# Side-chain changes in a minibinder against a PLP-dependent transferase

A protein surface that mixes small nonpolar side chains with aromatic rings and charged groups poses a problem of compromise: a binder must cover the greasy parts without stripping water from charges it cannot pair. The largely helical site studied here, on a PLP-dependent transferase from Paratractidigestivibacter faecalis, was such a surface.

Target sequence, possibly one domain of the protein: MGAPSNNAAQFGPLVAVAAGGPPLDRLAELAESMPAGEWRARSDAAQAVACYLACHPRVAAVRYPGLTSDPDYQRASSTLRCGFGPWVDVCPAGGEKPGWLRLDVTDADASAWVYRLEELLAER

Starting minibinder, 63 residues: QSSSRFKIAGLEFSGAELPLFFEFLRKKGYTFREADKNPEKYKSEFQEFLRENPGYYYELLRR

Predicted complex (target, then binder):
């Protein structure tokens, strides 16, 4: 019996991106497009997701401006308010081609996101 | 701002504790699913992990 007929794009709002690093100008625009409470809640969930992925052995790299080690951390800290946004870029380890995927953390349930990612990464 | 608390696995963490919690799970070989099913057990074990690894403990106390 086969897996579902859908491909990996059905694991949620993952989009391939050419380079890691959620763009700060786009994050600033996104922050203005939603209620402040929603921005904060999604940013908090994204922070947890980024921390989970950053230490995962099947993840080669993570870009999230809320990680203190991220090259954009200082600039993001001075330009974004009340959170670093809902976009976490991840480069999975061991794929056929290295590449960046952008995870859009569309809701604030960090536990559900981490659970889902744990299952996805375990299928390798 | 002053309530920067992260709720995950039925527990609450500060921003400094959050990455350490995931490091704890990884180093002990625990899955997130296991921690989510029994938050109080894993909270206790996390606190013991911090005591056994003083570098992490001092990072939490850093000002």
């Amino acid at each position: 019996m086969g897996a579902p007929s859908n491909n990996a794009a059905q694991f949620g709002p993952l989009v391939a991106v050419a380079a890691g690093g959620p763009p700060l100008d786009r994050l600033a625009e996104l922050a203005e497009s939603m209620p402040a409470g929603e921005w904060r809640a999604r940013s908090d969930a994204a922070q947890a997701v980024a921390c989970y992925l950053a230490c995962h052995p099947r993840v080669a790299a993570v870009r999230y401006p809320g990680l203190t080690s991220d090259p954009d951390y200082q600039r993001a800290s001075s330009t974004l308010r009340c959170g670093f946004g809902p976009w976490v870029d991840v480069c999975p380890a061991g794929g056929e081609k290295p590449g960046w995927l952008r995870l859009d953390v569309t809701d604030a349930d960090a536990s559900a996101w981490v659970y889902r990612l744990e299952e996805l990464l375990a299928e390798r | 701002q002053s309530s920067s608390r992260f709720k995950i696995a039925g527990l609450e963490f500060s921003g400094a504790e959050l990455p350490l919690f995931f490091e704890f799970l990884r180093k002990k070989g625990y899955t997130f699913r296991e921690a989510d099913k029994n938050p109080e057990k894993y909270k206790s074990e996390f606190q013991e992990f911090l005591r056994e690894n003083p570098g992490y403990y001092y990072e939490l106390l850093r000002r």

All structures and shifts in binding described here were computed, and none was measured. At each step a script altered the incumbent, the best design so far. Every binder residue discussed is numbered below 40, and every target residue 40 or above.

## Step 1: F6I

F6, on the binder's first strand, lay against target D44 and Q47. Replacing it with isoleucine had a negative predicted effect. I6 reached only Q47, which binder L18 no longer touched, suggesting poorer local packing in this background.

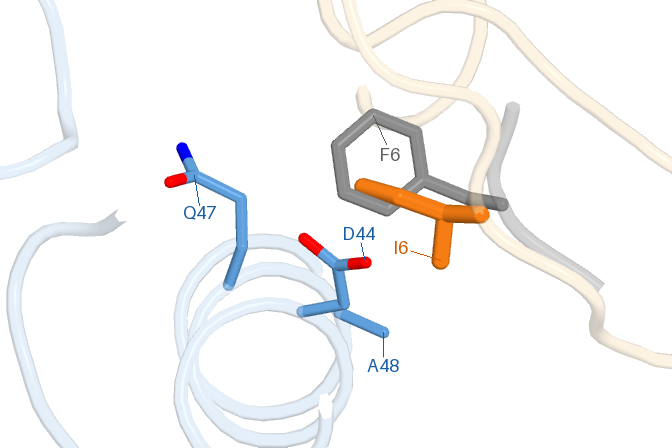
F6I near target D44, Q47 and A48, with the old side chain gray, the new one orange and target residues blue. Throughout, dashed lines are the polar contacts of just the one model drawn; the discussion ignores those that don't recur across predictions.

## Step 2: S4R

S4, a binder loop residue, had no lasting contact with the target. Arginine here was superior by the score, and this variant became the incumbent. R4 formed a salt bridge with D44, probably because its long, cationic side chain spanned a gap that serine could not.

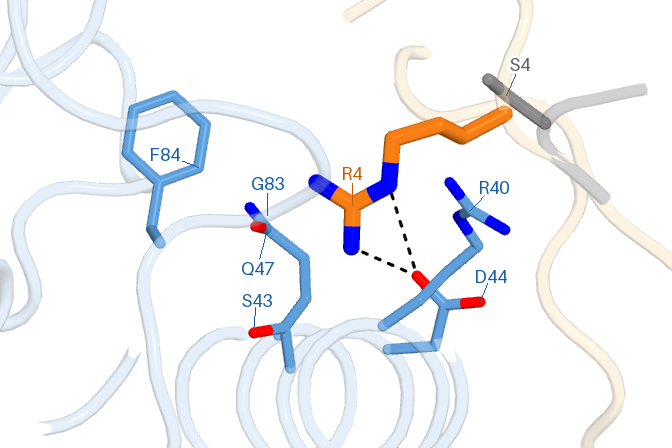
S4R near target R40, D44, Q47 and G83.

## Step 3: I8V

Strand residue I8 rested on target A110, S111 and V114. Shortening it to valine was expected to reduce affinity. V8 retained only A110, so the missing methyl group had apparently helped cover this patch.

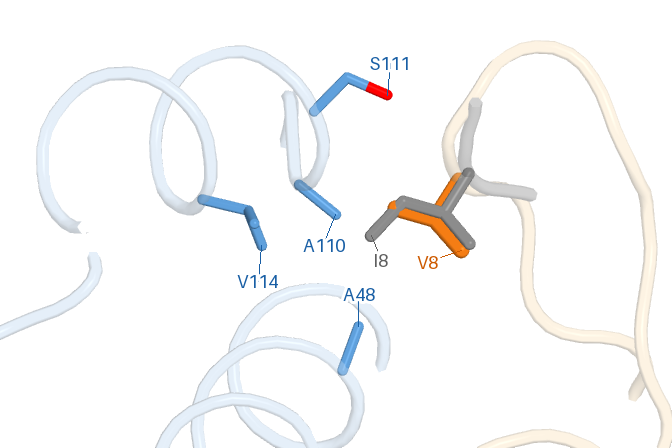
I8V near target A110, S111 and V114.

## Step 4: L18A

L18, in the binder's first helix, covered target Q47, A48 and C51. With alanine, the predicted effect was strongly negative. The binder could no longer be placed reliably, which suggested that leucine's nonpolar bulk anchored the helix.

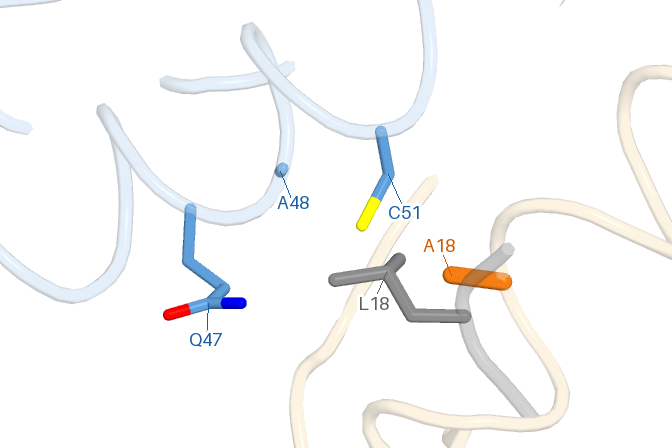
L18A near target Q47, A48 and C51.

## Step 5: K7P

K7, on the first strand, only grazed target A110. The proline variant was inferior by the score. P7 grazed the same residue, so contacts offered no explanation; proline, lacking a backbone amide hydrogen, may have disturbed the strand.

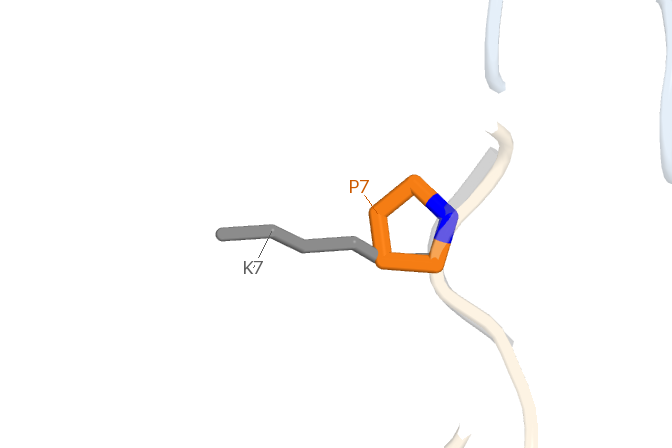
K7P, with no target residue close enough to draw.

## Step 6: F6I, I8V and R26F

Binder F6 touched D44 and Q47, I8 touched A110, S111 and V114, and R26 in the first helix met C55. Together, the changes were expected to enhance affinity, and all three joined R4 in the new incumbent.

F26 spread across Y52, C55, H56 and P57. I6 kept both partners, whereas V8 lost V114. Binder R4 also gained R40 and G83, and F22 gained A48. Since both strand changes had been unfavorable singly, the new aromatic packing was the likeliest benefit, although R26F was never tested alone.

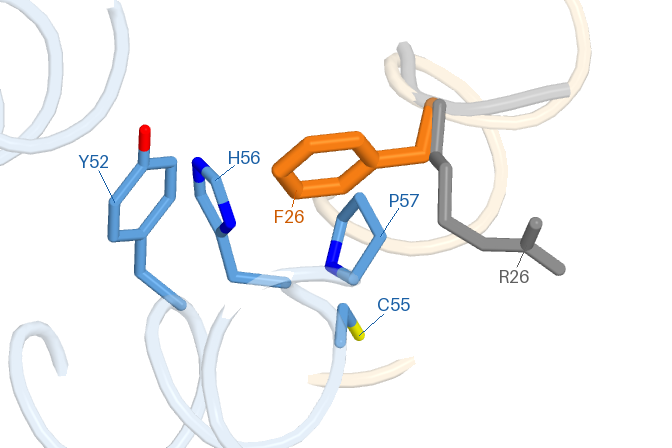
R26F near target Y52, C55, H56 and P57.

## Step 7: G15A, L18A and P19E

Loop residue G15 had no steady partner, while L18 covered Q47, A48 and C51, and its helical neighbor P19 touched C51. The combination was inferior by the score. A15 reached Q47, A18 and E19 touched only C51, and binder A9 lost its backbone hydrogen bond to S111. The accompanying changes may have partly cushioned the loss of leucine, though the incumbent also differed from that in step 4.

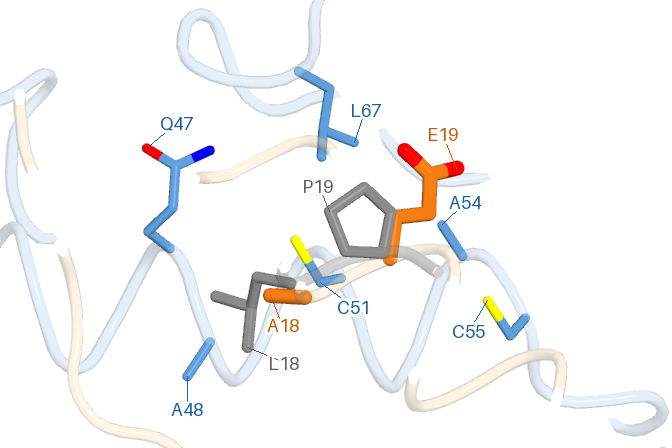
P19E and L18A near target Q47, A48 and C51.

## Step 8: Q1D, I6K and P19V

The binder's N-terminal Q1 hydrogen-bonded to the backbone of target L80 and G83 and lay against G83 and F84. I6 touched D44 and Q47, and P19 touched C51. The predicted effect of changing all three was strongly negative.

K6 and V19 kept those partners, but D1 merely brushed Y73 and F84, and binder R4, V8 and L18 each lost packing. The missing hydrogen bonds plausibly contributed, but no single change could be blamed.

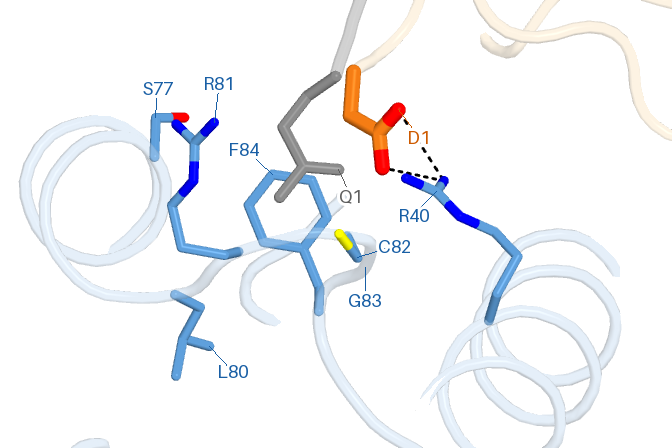
Q1D near target L80, G83 and F84.

## Step 9: Q1F

Q1, with its hydrogen bonds to the target loop, was next replaced alone. Phenylalanine was expected to reduce affinity. F1 found no stable contact, and binder R4 and F22 lost G83 and A48, respectively. A ring presumably could not substitute for an amide against exposed backbone.

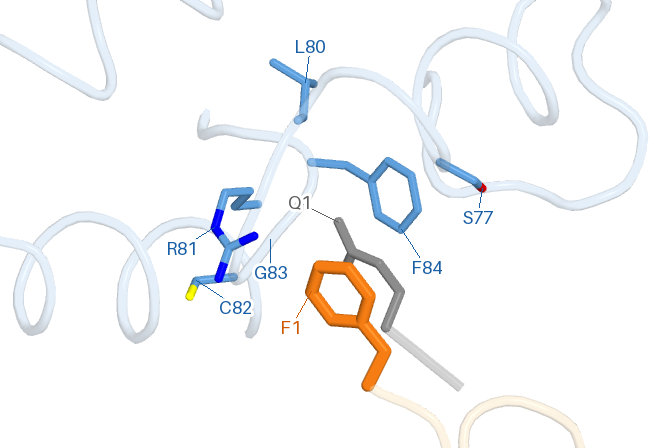
Q1F near target L80, C82, G83 and F84.

## Step 10: R4S, F32L and R33K

R4 paired with D44, hydrogen-bonded to Q47 and touched R40 and G83. In the binder's second helix, F32 covered S111, V114 and Y115, R33 hydrogen-bonded to Y115, and both made backbone hydrogen bonds to E118. By the score, the variant was inferior.

S4 disengaged, Q1 lost its hydrogen bonds, and L32 lost S111. K33 exchanged the Y115 hydrogen bond for a salt bridge with E119, apparently too little to offset these losses.

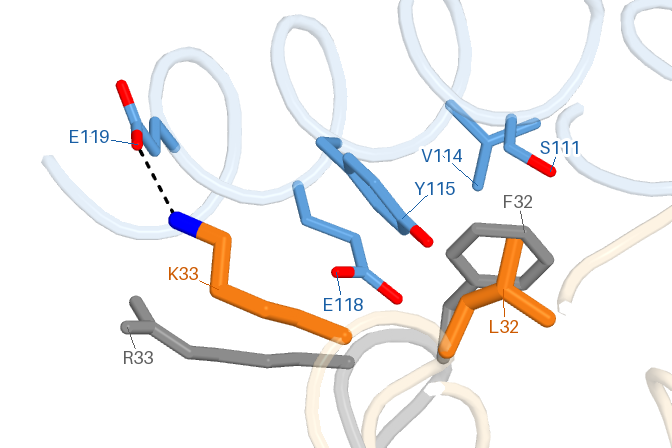
F32L and R33K near target S111, Y115, E118 and E119.

## Step 11: I6E, F22I and F26S

I6 lay against D44 and Q47. In the first helix, F22 contacted A48, C51, Y52, C55 and V114, while F26 covered Y52 and C55 through P57. These changes were expected to reduce affinity sharply, and no dependable binding geometry emerged. Losing both rings, or placing a carboxylate beside D44, could have been responsible.

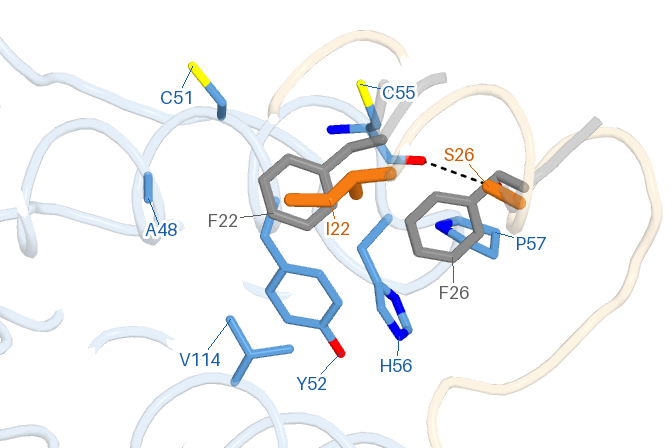
F22I and F26S near target C51, Y52, C55 and P57.

## Step 12: K7R, F22D and R33K

K7 skimmed A110, F22 occupied the patch around C51 and Y52, and R33 engaged Y115 and E118. The variant was far inferior by the score, and its placement was uncertain. Two changes were conservative, so the cost of burying aspartate in a nonpolar patch seemed the most plausible cause.

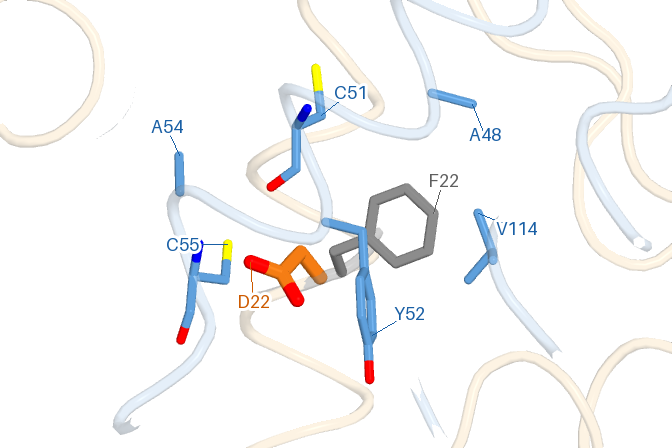
F22D, overlaid on the incumbent's pose, near target A48, C51, Y52 and V114.

## Step 13: A9L, F26N and F32W

Loop residue A9 made a backbone hydrogen bond to S111, F26 covered the patch around H56, and F32 engaged S111, V114, Y115 and E118. A large negative effect was predicted. L9 and N26 kept only glancing contacts, while W32 retained its packing but lost the E118 hydrogen bond. Reduced nonpolar coverage and disturbed backbone pairing probably acted together.

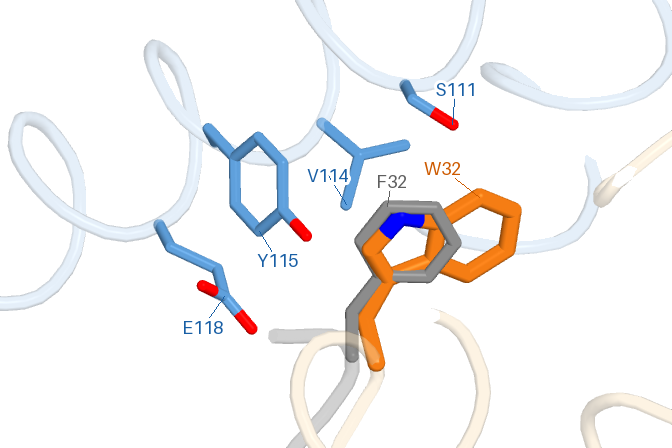
F32W near target S111, V114, Y115 and E118.

## Step 14: P19E

Binder P19 touched only target C51. Glutamate was roughly equivalent by the score, and the incumbent stayed. E19 kept C51, reached L67 and T68, and hydrogen-bonded to T68. Losses elsewhere, including the bond from binder A9 to S111, may have cancelled these gains.

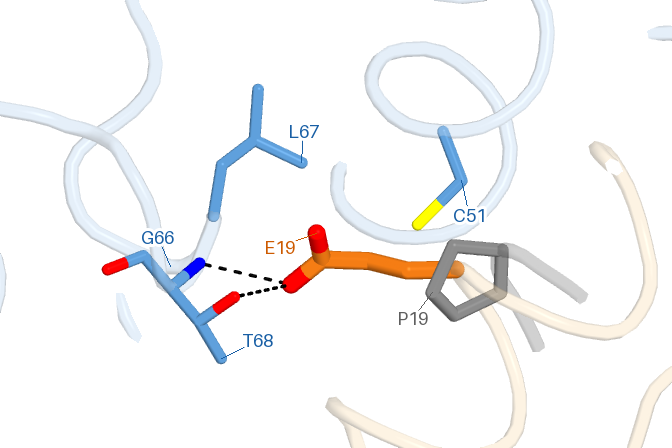
P19E near target C51, L67 and T68.

## Step 15: A9L, F22G and F26W

A9 bonded to S111, while F22 and F26 shared the surface around Y52 and C55. The replacements were expected to reduce affinity greatly. No reliable complex was obtained; a larger ring at position 26 presumably could not compensate for the cavity and helix flexibility introduced by glycine.

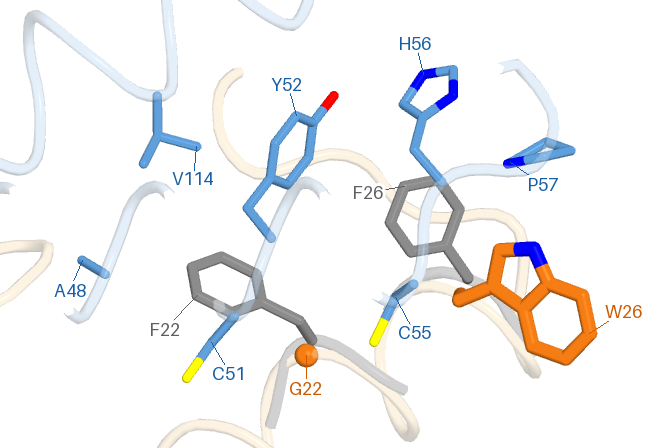
F26W and F22G, overlaid on the incumbent's pose, near target Y52, C55 and P57.

## Step 16: Q1I, R4Q and F22A

Q1 held the target loop, R4 paired with D44, and F22 bridged A48, Y52 and V114. This variant was far inferior by the score, with no well-defined placement. Removing hydrogen bonds, a charge pair and an aromatic ring together was probably too costly, although their shares could not be separated.

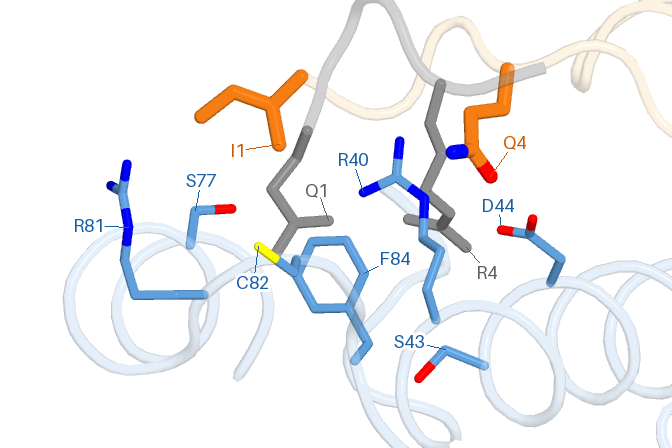
R4Q and Q1I near target R40, D44 and F84.

## Step 17: Q1W, V8H and P19F

Q1 bonded to L80 and G83, V8 touched A110 and S111, and P19 met C51. The predicted effect was strongly negative. W1 lay along C82 through F84 without the hydrogen bonds, and H8 kept only A110. F19 added A54 and C55, but binder L18 lost Q47 and C51, suggesting that the added bulk displaced existing packing.

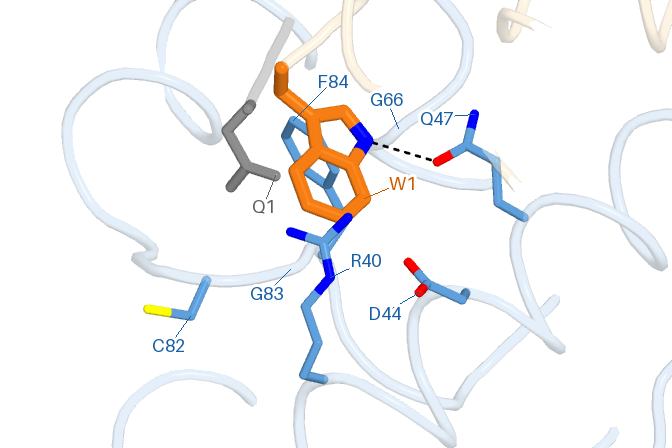
Q1W near target C82, G83 and F84.

## The resulting design: S4R, F6I, I8V and R26F

The best design was that of step 6. It was far superior to the start by the score, and its interface was predicted with confidence.

Final sequence: QSSRRIKVAGLEFSGAELPLFFEFLFKKGYTFREADKNPEKYKSEFQEFLRENPGYYYELLRR

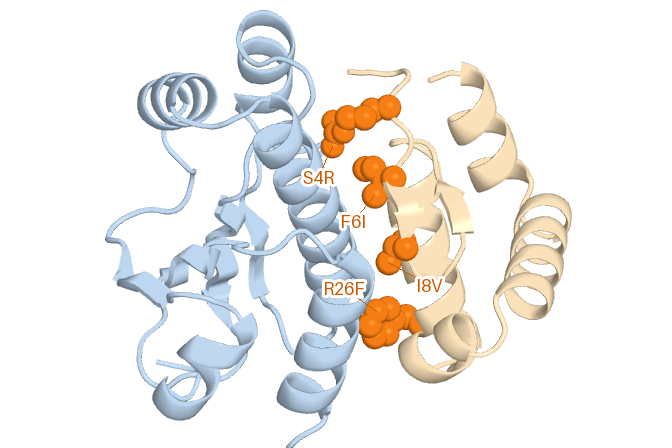
The final complex, with the target pale blue, the binder pale orange and side chains that differ from the start as orange spheres.

## What the predictions favored

The predictions favored a nonpolar face on the binder's first helix: leucine at 18 against target Q47, A48 and C51, and phenylalanines at 22 and 26 around Y52 and C55. Only L18 was tested alone, but every combination that replaced F22 or F26 fared far worse.

Polar groups were favored beside this face, namely arginine at binder position 4 for target D44 and glutamine at 1 for the backbone of L80 and G83. Along the target helix from A110 to E118, the best design used an aliphatic residue at 8, phenylalanine at 32, and backbone hydrogen bonds involving 9, 32 and 33. I6 and V8 were tolerated alongside F26, but neither was shown to be an improvement itself. Position 19 accepted proline or glutamate.

The predictions argued against shrinking L18, putting proline at strand position 7, or exchanging Q1 for a nonpolar side chain. Less directly, they disfavored small or charged residues at 22, small polar ones at 26, and added bulk that won new contacts at the expense of the central packing.